# Side-chain swaps in a minibinder against a Bacteroidia protein

The target was a dinitrogenase iron-molybdenum cofactor biosynthesis domain-containing protein from Bacteroidia.

Target sequence: MADKGFNIKVLVPTEDGFTISEQGIENAPYYLCYNISNRSYQLAEKHKAREIFNDKSENVTAINDIVIKLKIDFILCKTENNAVRCGFIKPQTNEINKMLNILIDMVDQKKELLFFNQ

Starting minibinder: VKIPKSQLRFFEQLKELVEQDPDRAEIQLFVMWSVNEMSVEIYQKFLKTLKKLRKEVEKRRKKQ

Here is the predicted structure of the unmutated complex.
Amino acid sequence: MADKGFNIKVLVPTEDGFTISEQGIENAPYYLCYNISNRSYQLAEKHKAREIFNDKSENVTAINDIVIKLKIDFILCKTENNAVRCGFIKPQTNEINKMLNILIDMVDQKKELLFFNQ
Amino acid sequence: VKIPKSQLRFFEQLKELVEQDPDRAEIQLFVMWSVNEMSVEIYQKFLKTLKKLRKEVEKRRKKQ
């Protein structure tokens, strides 16, 4: 079971591309998907709400479909939504870059524990 | 110990993930404990169960 990387995938709702939205997960104008790997992060996808919620009666369902399709590991959001099958992390800072670096540190710590003790 | 419903829902997702990617499941659990409001008691309980499931998955893979 080699995987293609320990790419931890993080979905970030945002109004401006720099700060994490303080709205509920279904109410942001943009959604950014970041990959965390090798002590770094990369923006992998950008989505506009208008393009992913088109003609949907429930925006939450569209978000859950993205989470499942892209295999998102975490969503950065102040408020949980139990209709979305993903781990929700309450941001410790509203700055996307700073929050992603916090996550990198935690992911790397656990990777060392998993692989060093062998 | 009383476990919040949201943490139980999260752990059900982890149990499904451990079948496909056990390392990723342990990373997800650790990160959620480290950055969210999960008590160490709940974390230890979830980790113990997750490691037991991981061993079962590894045994099944050796048979095939």
């Amino acid at each position: 079971m080699a995987d293609k990387g320990f790419n931890i995938k993080v979905l970030v709702p945002t109004e401006d591309g720099f700060t994490i939205s303080e709205q509920g997960i279904e109410n942001a104008p943009y959604y950014l998907c970041y990959n965390i790997s090798n002590r770094s992060y990369q923006l992998a996808e950008k989505h506009k709400a208008r393009e992913i919620f088109n003609d949907k009666s429930e925006n939450v369902t569209a978000i859950n479909d993205i989470v499942i399709k892209l295999k998102i590991d975490f969503i950065l959001c102040k408020t949980e939504n139990n209709a979305v099958r993903c781990g929700f992390i309450k941001p410790q800072t509203n700055e996307i870059n700073k929050m992603l670096n916090i996550l990198i540190d935690m992911v790397d710590q656990k990777k060392e524990l998993l692989f060093f003790n062998q | 110990v009383k476990i919040p419903k949201s943490q139980l829902r999260f752990f059900e997702q982890l149990k499904e993930l451990v079948e496909q990617d056990p390392d990723r499941a342990e990373i997800q659990l650790f990160v959620m404990w480290s950055v969210n409001e999960m008590s160490v008691e709940i974390y230890q309980k979830f980790l113990k169960t997750l490691k037991k499931l991981r061993k079962e998955v590894e045994k099944r893979r050796k048979k095939q």

All structures and binding outcomes here were computed, not measured.

## Round 1: Q28V

Binder Gln28, in helix 2, hydrogen-bonded to the target's Asp73 and lay against Phe74. The predicted effect of valine was negative. It touched Asp73 but could not hydrogen-bond to it, and lost Phe74, suggesting that both reach and polarity mattered.

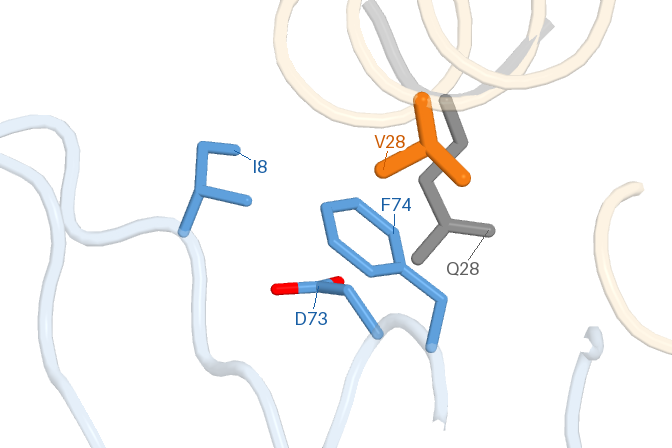
Q28V near Asp73 and Phe74, with the old side chain gray, the new one orange and target residues blue. Throughout, dashed lines are the polar contacts of just the one model drawn; only those that persist from model to model count as bonds in the text.

## Round 2: Q20L, V35N, N36F

Binder Gln20 (helix 1) had no stable contact, Val35 (helix 2) touched the target's Ile89 and Leu103, and loop residue Asn36 hydrogen-bonded to the backbone of Phe88 and Lys90. The combination was computed to be unfavorable. Asn35 found hydrogen bonds to Lys90 and Gln92, but Leu20 and Phe36 held nothing steadily. Losing Asn36's bonds may have outweighed the gains.

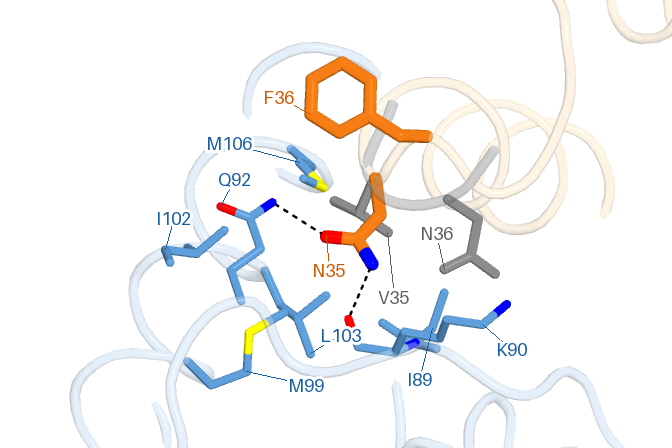
V35N and N36F near the target's Ile89, Lys90 and Gln92.

## Round 3: R9Q, E16D, R61F

In helix 1, binder Arg9 touched the target's Asn82 and Glu16 formed a salt bridge with Arg85; Arg61 (helix 3) had no lasting partner. These swaps were expected to reduce affinity. Gln9 hydrogen-bonded to Asn82 and Phe61 stayed unengaged, while the shorter Asp16 only grazed Arg85, a plausible cost.

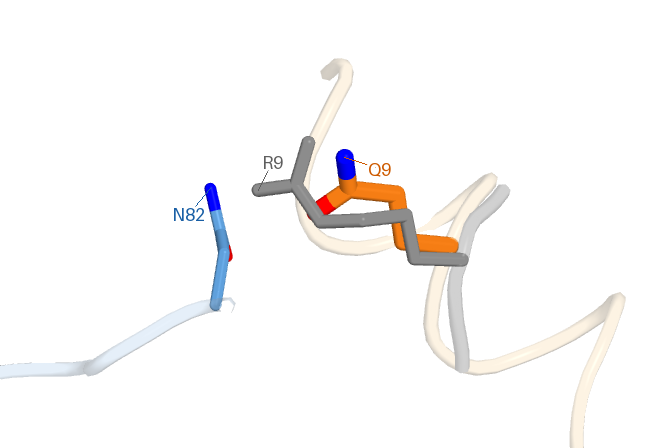
R9Q beside the target's Asn82.

## Round 4: S34A

Binder Ser34, in helix 2, rested against the target's Met106. Alanine was predicted to enhance affinity and was carried forward. It kept that contact, and binder Gln28 settled against Asp73. A helix-favoring methyl group probably suited this greasy spot better than a hydroxyl.

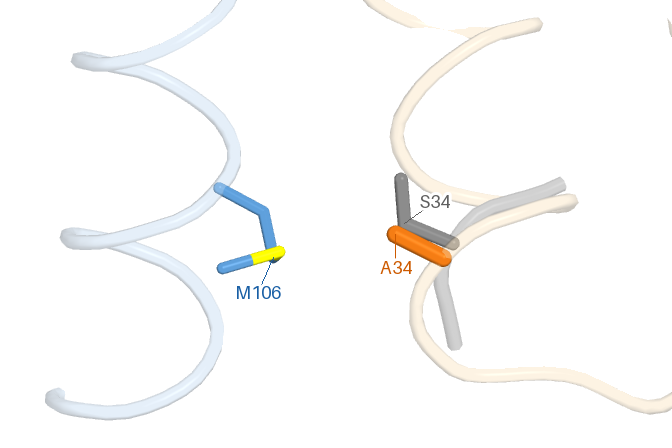
S34A beside the target's Met106.

## Round 5: P4T

Binder Pro4 sat in a loop without steady target contact. Threonine was computed to be neutral and was not kept. It found no partner either.

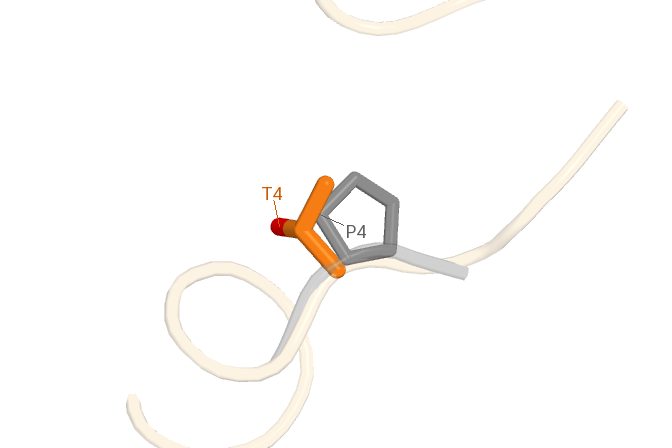
P4T, with no target residue close enough to draw.

## Round 6: Y43F

Binder Tyr43, in helix 3, brushed the target's Lys110. Removing its hydroxyl had a positive predicted effect, and this became the best design so far. Phe43 merely skimmed Leu114, but the pose shifted: binder Phe10 reached the target's Phe74, and binder Arg24 traded a backbone bond with Asn7 for one with Lys71. The benefit was probably indirect.

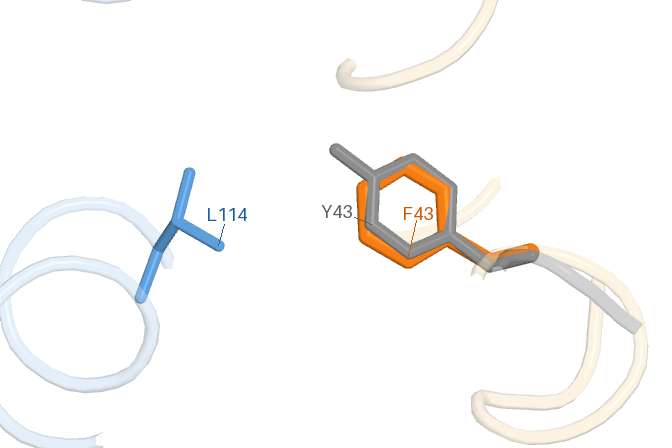
Y43F near the target's Leu114, with the old binder laid onto the new pose.

## Round 7: Q13Y, I27M, K45F

Binder Gln13 (helix 1) touched the target's Arg85 and hydrogen-bonded to the Cys86 backbone, Ile27 (helix 2) touched Phe6, and Lys45 (helix 3) had no stable contact. Predicted affinity was about unchanged, so none was kept. Met27 added Ile8 and Asp73, Tyr13 lost the backbone bond, and Phe45 stayed unengaged. A gain and a loss may have cancelled.

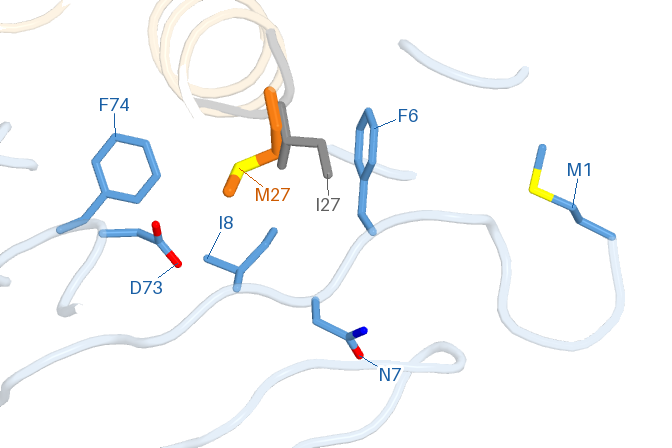
I27M near the target's Phe6, Ile8 and Asp73.

## Round 8: A34V

In the shifted pose, binder Ala34 nestled against the target's Val107 and Lys110, with a backbone hydrogen bond to the latter. Valine was computed to be unfavorable. It added Met106 but lost that bond, and binder residues 31, 35 and 36 shed contacts. The branched side chain probably propped the helices apart.

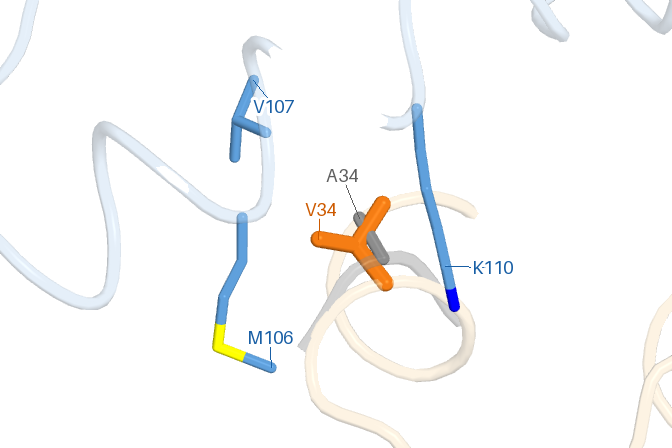
A34V against the target's Met106, Val107 and Lys110.

## Round 9: Q28V

This swap returned on the best design so far, where binder Gln28 still hydrogen-bonded to the target's Asp73 and touched Phe74. The predicted effect was strongly negative. No reliable binding pose emerged, consistent with glutamine serving as an anchor.

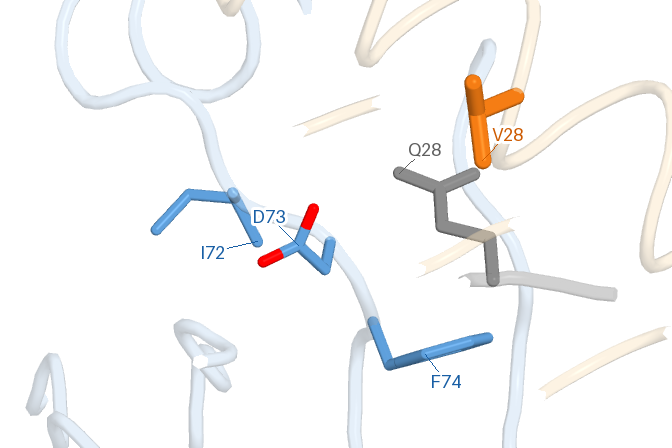
Q28V near the target's Asp73 and Phe74, with the variant laid onto the earlier design's pose.

## Round 10: E16D, E37M, F43Y

Binder Glu16 paired with the target's Arg85, and Phe43 skimmed Leu114. Loop residue Glu37 touched Ile89 and held Lys90 by salt bridge and backbone hydrogen bond. Together the swaps were expected to reduce affinity. Asp16 kept its bridge, Met37 lost its contacts, and with Tyr43 restored, the contact changes listed in round 6 reversed. Either of the latter swaps could have been responsible.

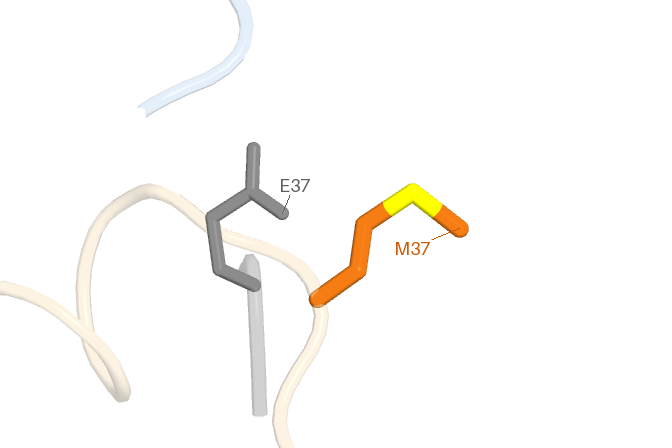
E37M, with the old binder laid onto the new pose and no target residue close enough to draw.

## Round 11: Q13R, M32A, A34V

Binder Gln13 bonded to the target's Cys86 backbone, Met32 (helix 2) touched Phe74, and Ala34 met Val107 and Lys110. The predicted effect was negative. Arg13 and Ala32 preserved those contacts, while Val34 again lost the backbone bond to Lys110. Its result alone in round 8 made valine the likeliest cause.

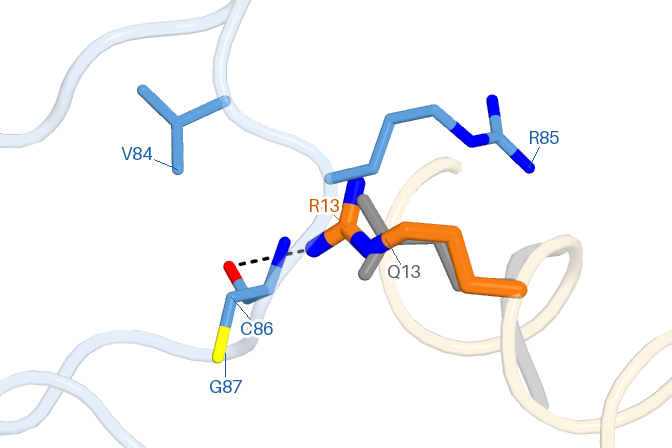
Q13R beside the target's Arg85 and Cys86.

## Round 12: Q13H, F30W, V35T

Binder Gln13 held the target's Cys86 backbone. In helix 2, Phe30 lay against Lys110, Lys111 and Leu114, and Val35 against Ile89 and Met106. This set was computed to be unfavorable. Trp30 added Phe6 and Val107, but His13 lost the backbone bond and the more polar Thr35 lost Ile89, perhaps outweighing that gain.

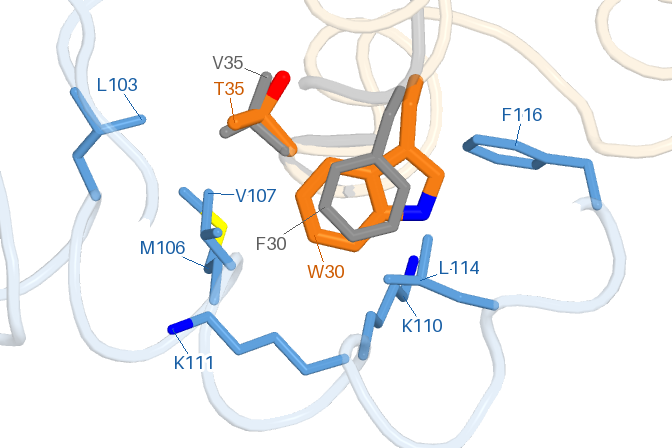
F30W and V35T near the target's Met106, Lys110 and Leu114.

## Round 13: S6T, I27L, Q28G

Binder Ser6 (helix 1) grazed the target's Glu80, Ile27 touched Phe6, and Gln28 engaged Asp73 and Phe74. A large reduction in affinity was predicted. Thr6 and Leu27 behaved like their predecessors, whereas Gly28 lost Asp73 and scarcely reached Phe74. Glycine, which also destabilizes helices, was the main suspect.

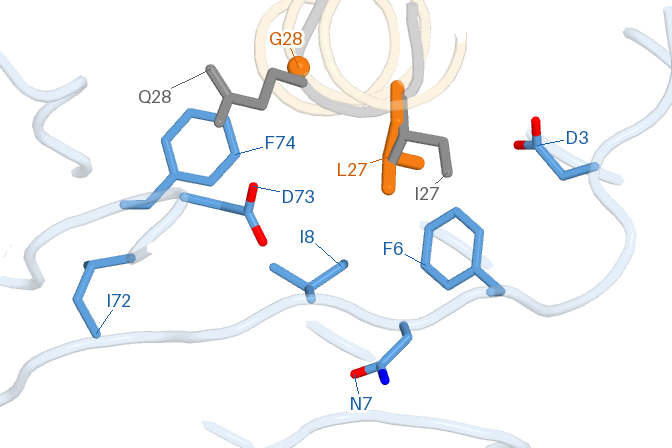
I27L and Q28G near the target's Phe6, Asp73 and Phe74.

## Round 14: R24Q

Binder Arg24, in helix 2, formed a salt bridge with the target's Asp73 and hydrogen-bonded to the backbone of Lys71 and Ile72. Glutamine left predicted affinity essentially level and was not adopted. It bonded to Asp73 and the Asn7 backbone, apparently compensating for the missing charge.

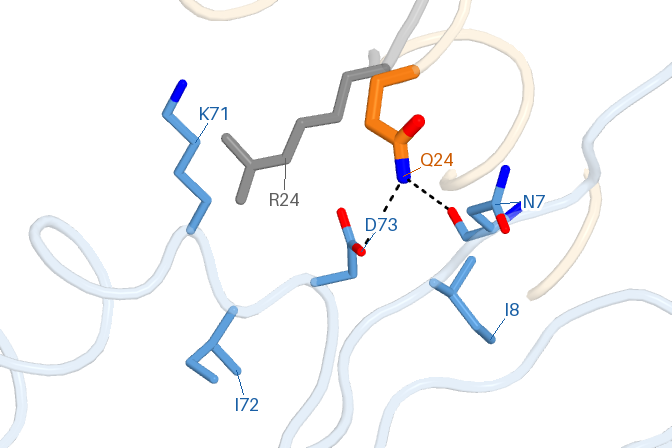
R24Q among the target's Asn7, Lys71, Ile72 and Asp73.

## Round 15: I27M, M32K, I42V

Binder Ile27 touched the target's Phe6, Met32 touched Phe74, and Ile42 (helix 3) had no steady partner. The trio was expected to enhance affinity, and all were carried forward. Met27 again extended to Ile8 and Asp73, Lys32 hydrogen-bonded to the Phe88 backbone, and Val42 stayed unengaged. The new contacts may have outweighed binder Glu37's lost salt bridge to Lys90, though no swap was isolated.

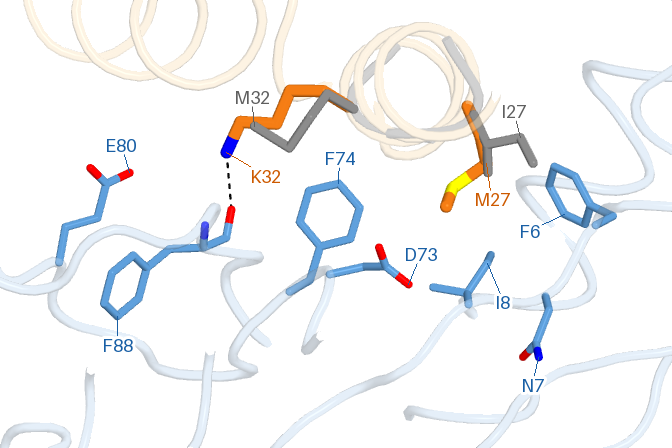
I27M and M32K near the target's Phe6, Ile8, Asp73 and Phe88.

## Round 16: A34F

Binder Ala34 still sat against the target's Val107 and Lys110. Phenylalanine was computed to be highly unfavorable. The ring reached Phe6 and Lys111, but the Lys110 backbone bond vanished and binder Phe30 and Val31 lost contacts. As with valine, bulk seemed to displace its neighbors.

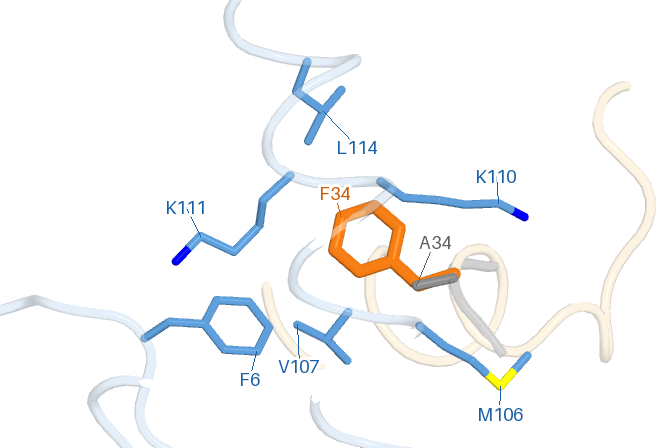
A34F among the target's Phe6, Val107, Lys110 and Lys111.

## Round 17: K32W

Binder Lys32 hydrogen-bonded to the target's Phe88 backbone. For tryptophan, the predicted effect was negative. It leaned on Phe74 instead, and binder Gln13 and Ala34 lost their bonds to Cys86 and Lys110. The rigid ring probably disturbed the surrounding fit.

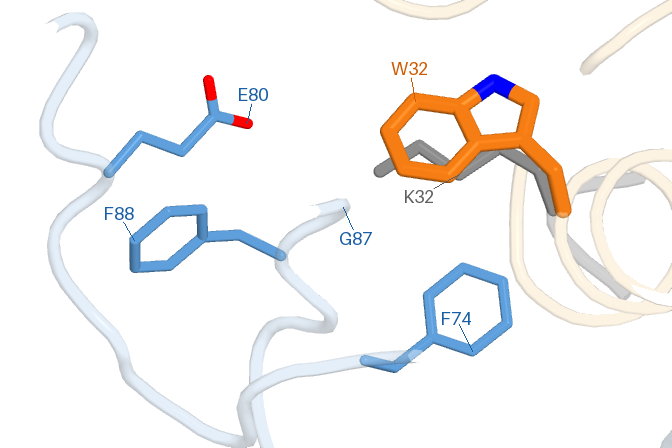
K32W near the target's Phe74 and Phe88.

## Round 18: V35F

Binder Val35 touched the target's Ile89 and Met106. Phenylalanine was expected to reduce affinity sharply. It kept both and added Gln92, Met99, Ile102 and Leu103, so the contacts did not explain the result; crowding was one possibility.

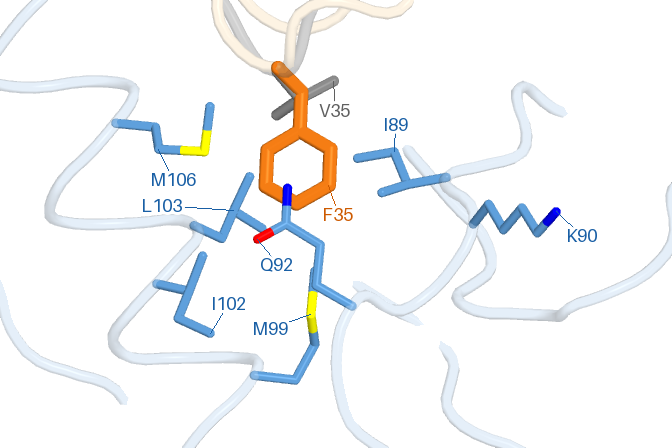
V35F among the target's Ile89, Met99, Leu103 and Met106.

## What the predictions favored

The best design came from round 15 and carried I27M, M32K, S34A, I42V and Y43F. Its modelled interface was confident, and its predicted binding was far better than the starting design's.

Final sequence: VKIPKSQLRFFEQLKELVEQDPDRAEMQLFVKWAVNEMSVEVFQKFLKTLKKLRKEVEKRRKKQ

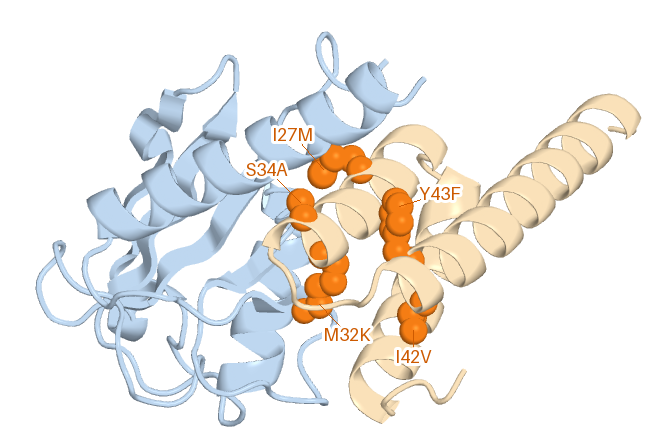
The final complex, with the target pale blue, the binder pale orange and side chains changed from the start as orange spheres.

Binder helix 2 carried most of the interface. The predictions favored glutamine at 28 for the target's Asp73 and Phe74, alanine at 34 against Val107 and Lys110, and valine at 35 between Ile89 and Met106. Binder Phe30 and Val31 supplied further hydrophobic contact, and position 24 accepted either arginine or glutamine as a donor to Asp73. Flexible Met27 and Lys32 were favored as part of a group, while Phe43 in helix 3 seemed to help through the pose.

Around the edges, the favored designs kept binder Gln13 on the target's Cys86 backbone, Glu16 on Arg85, and polar residues at 36 and 37, although these were only changed in combinations.

The predictions argued against removing Gln28, enlarging Ala34, or putting an aromatic ring at 32 or 35. Extra contacts often failed to improve predicted binding, especially when a hydrogen bond was lost in exchange.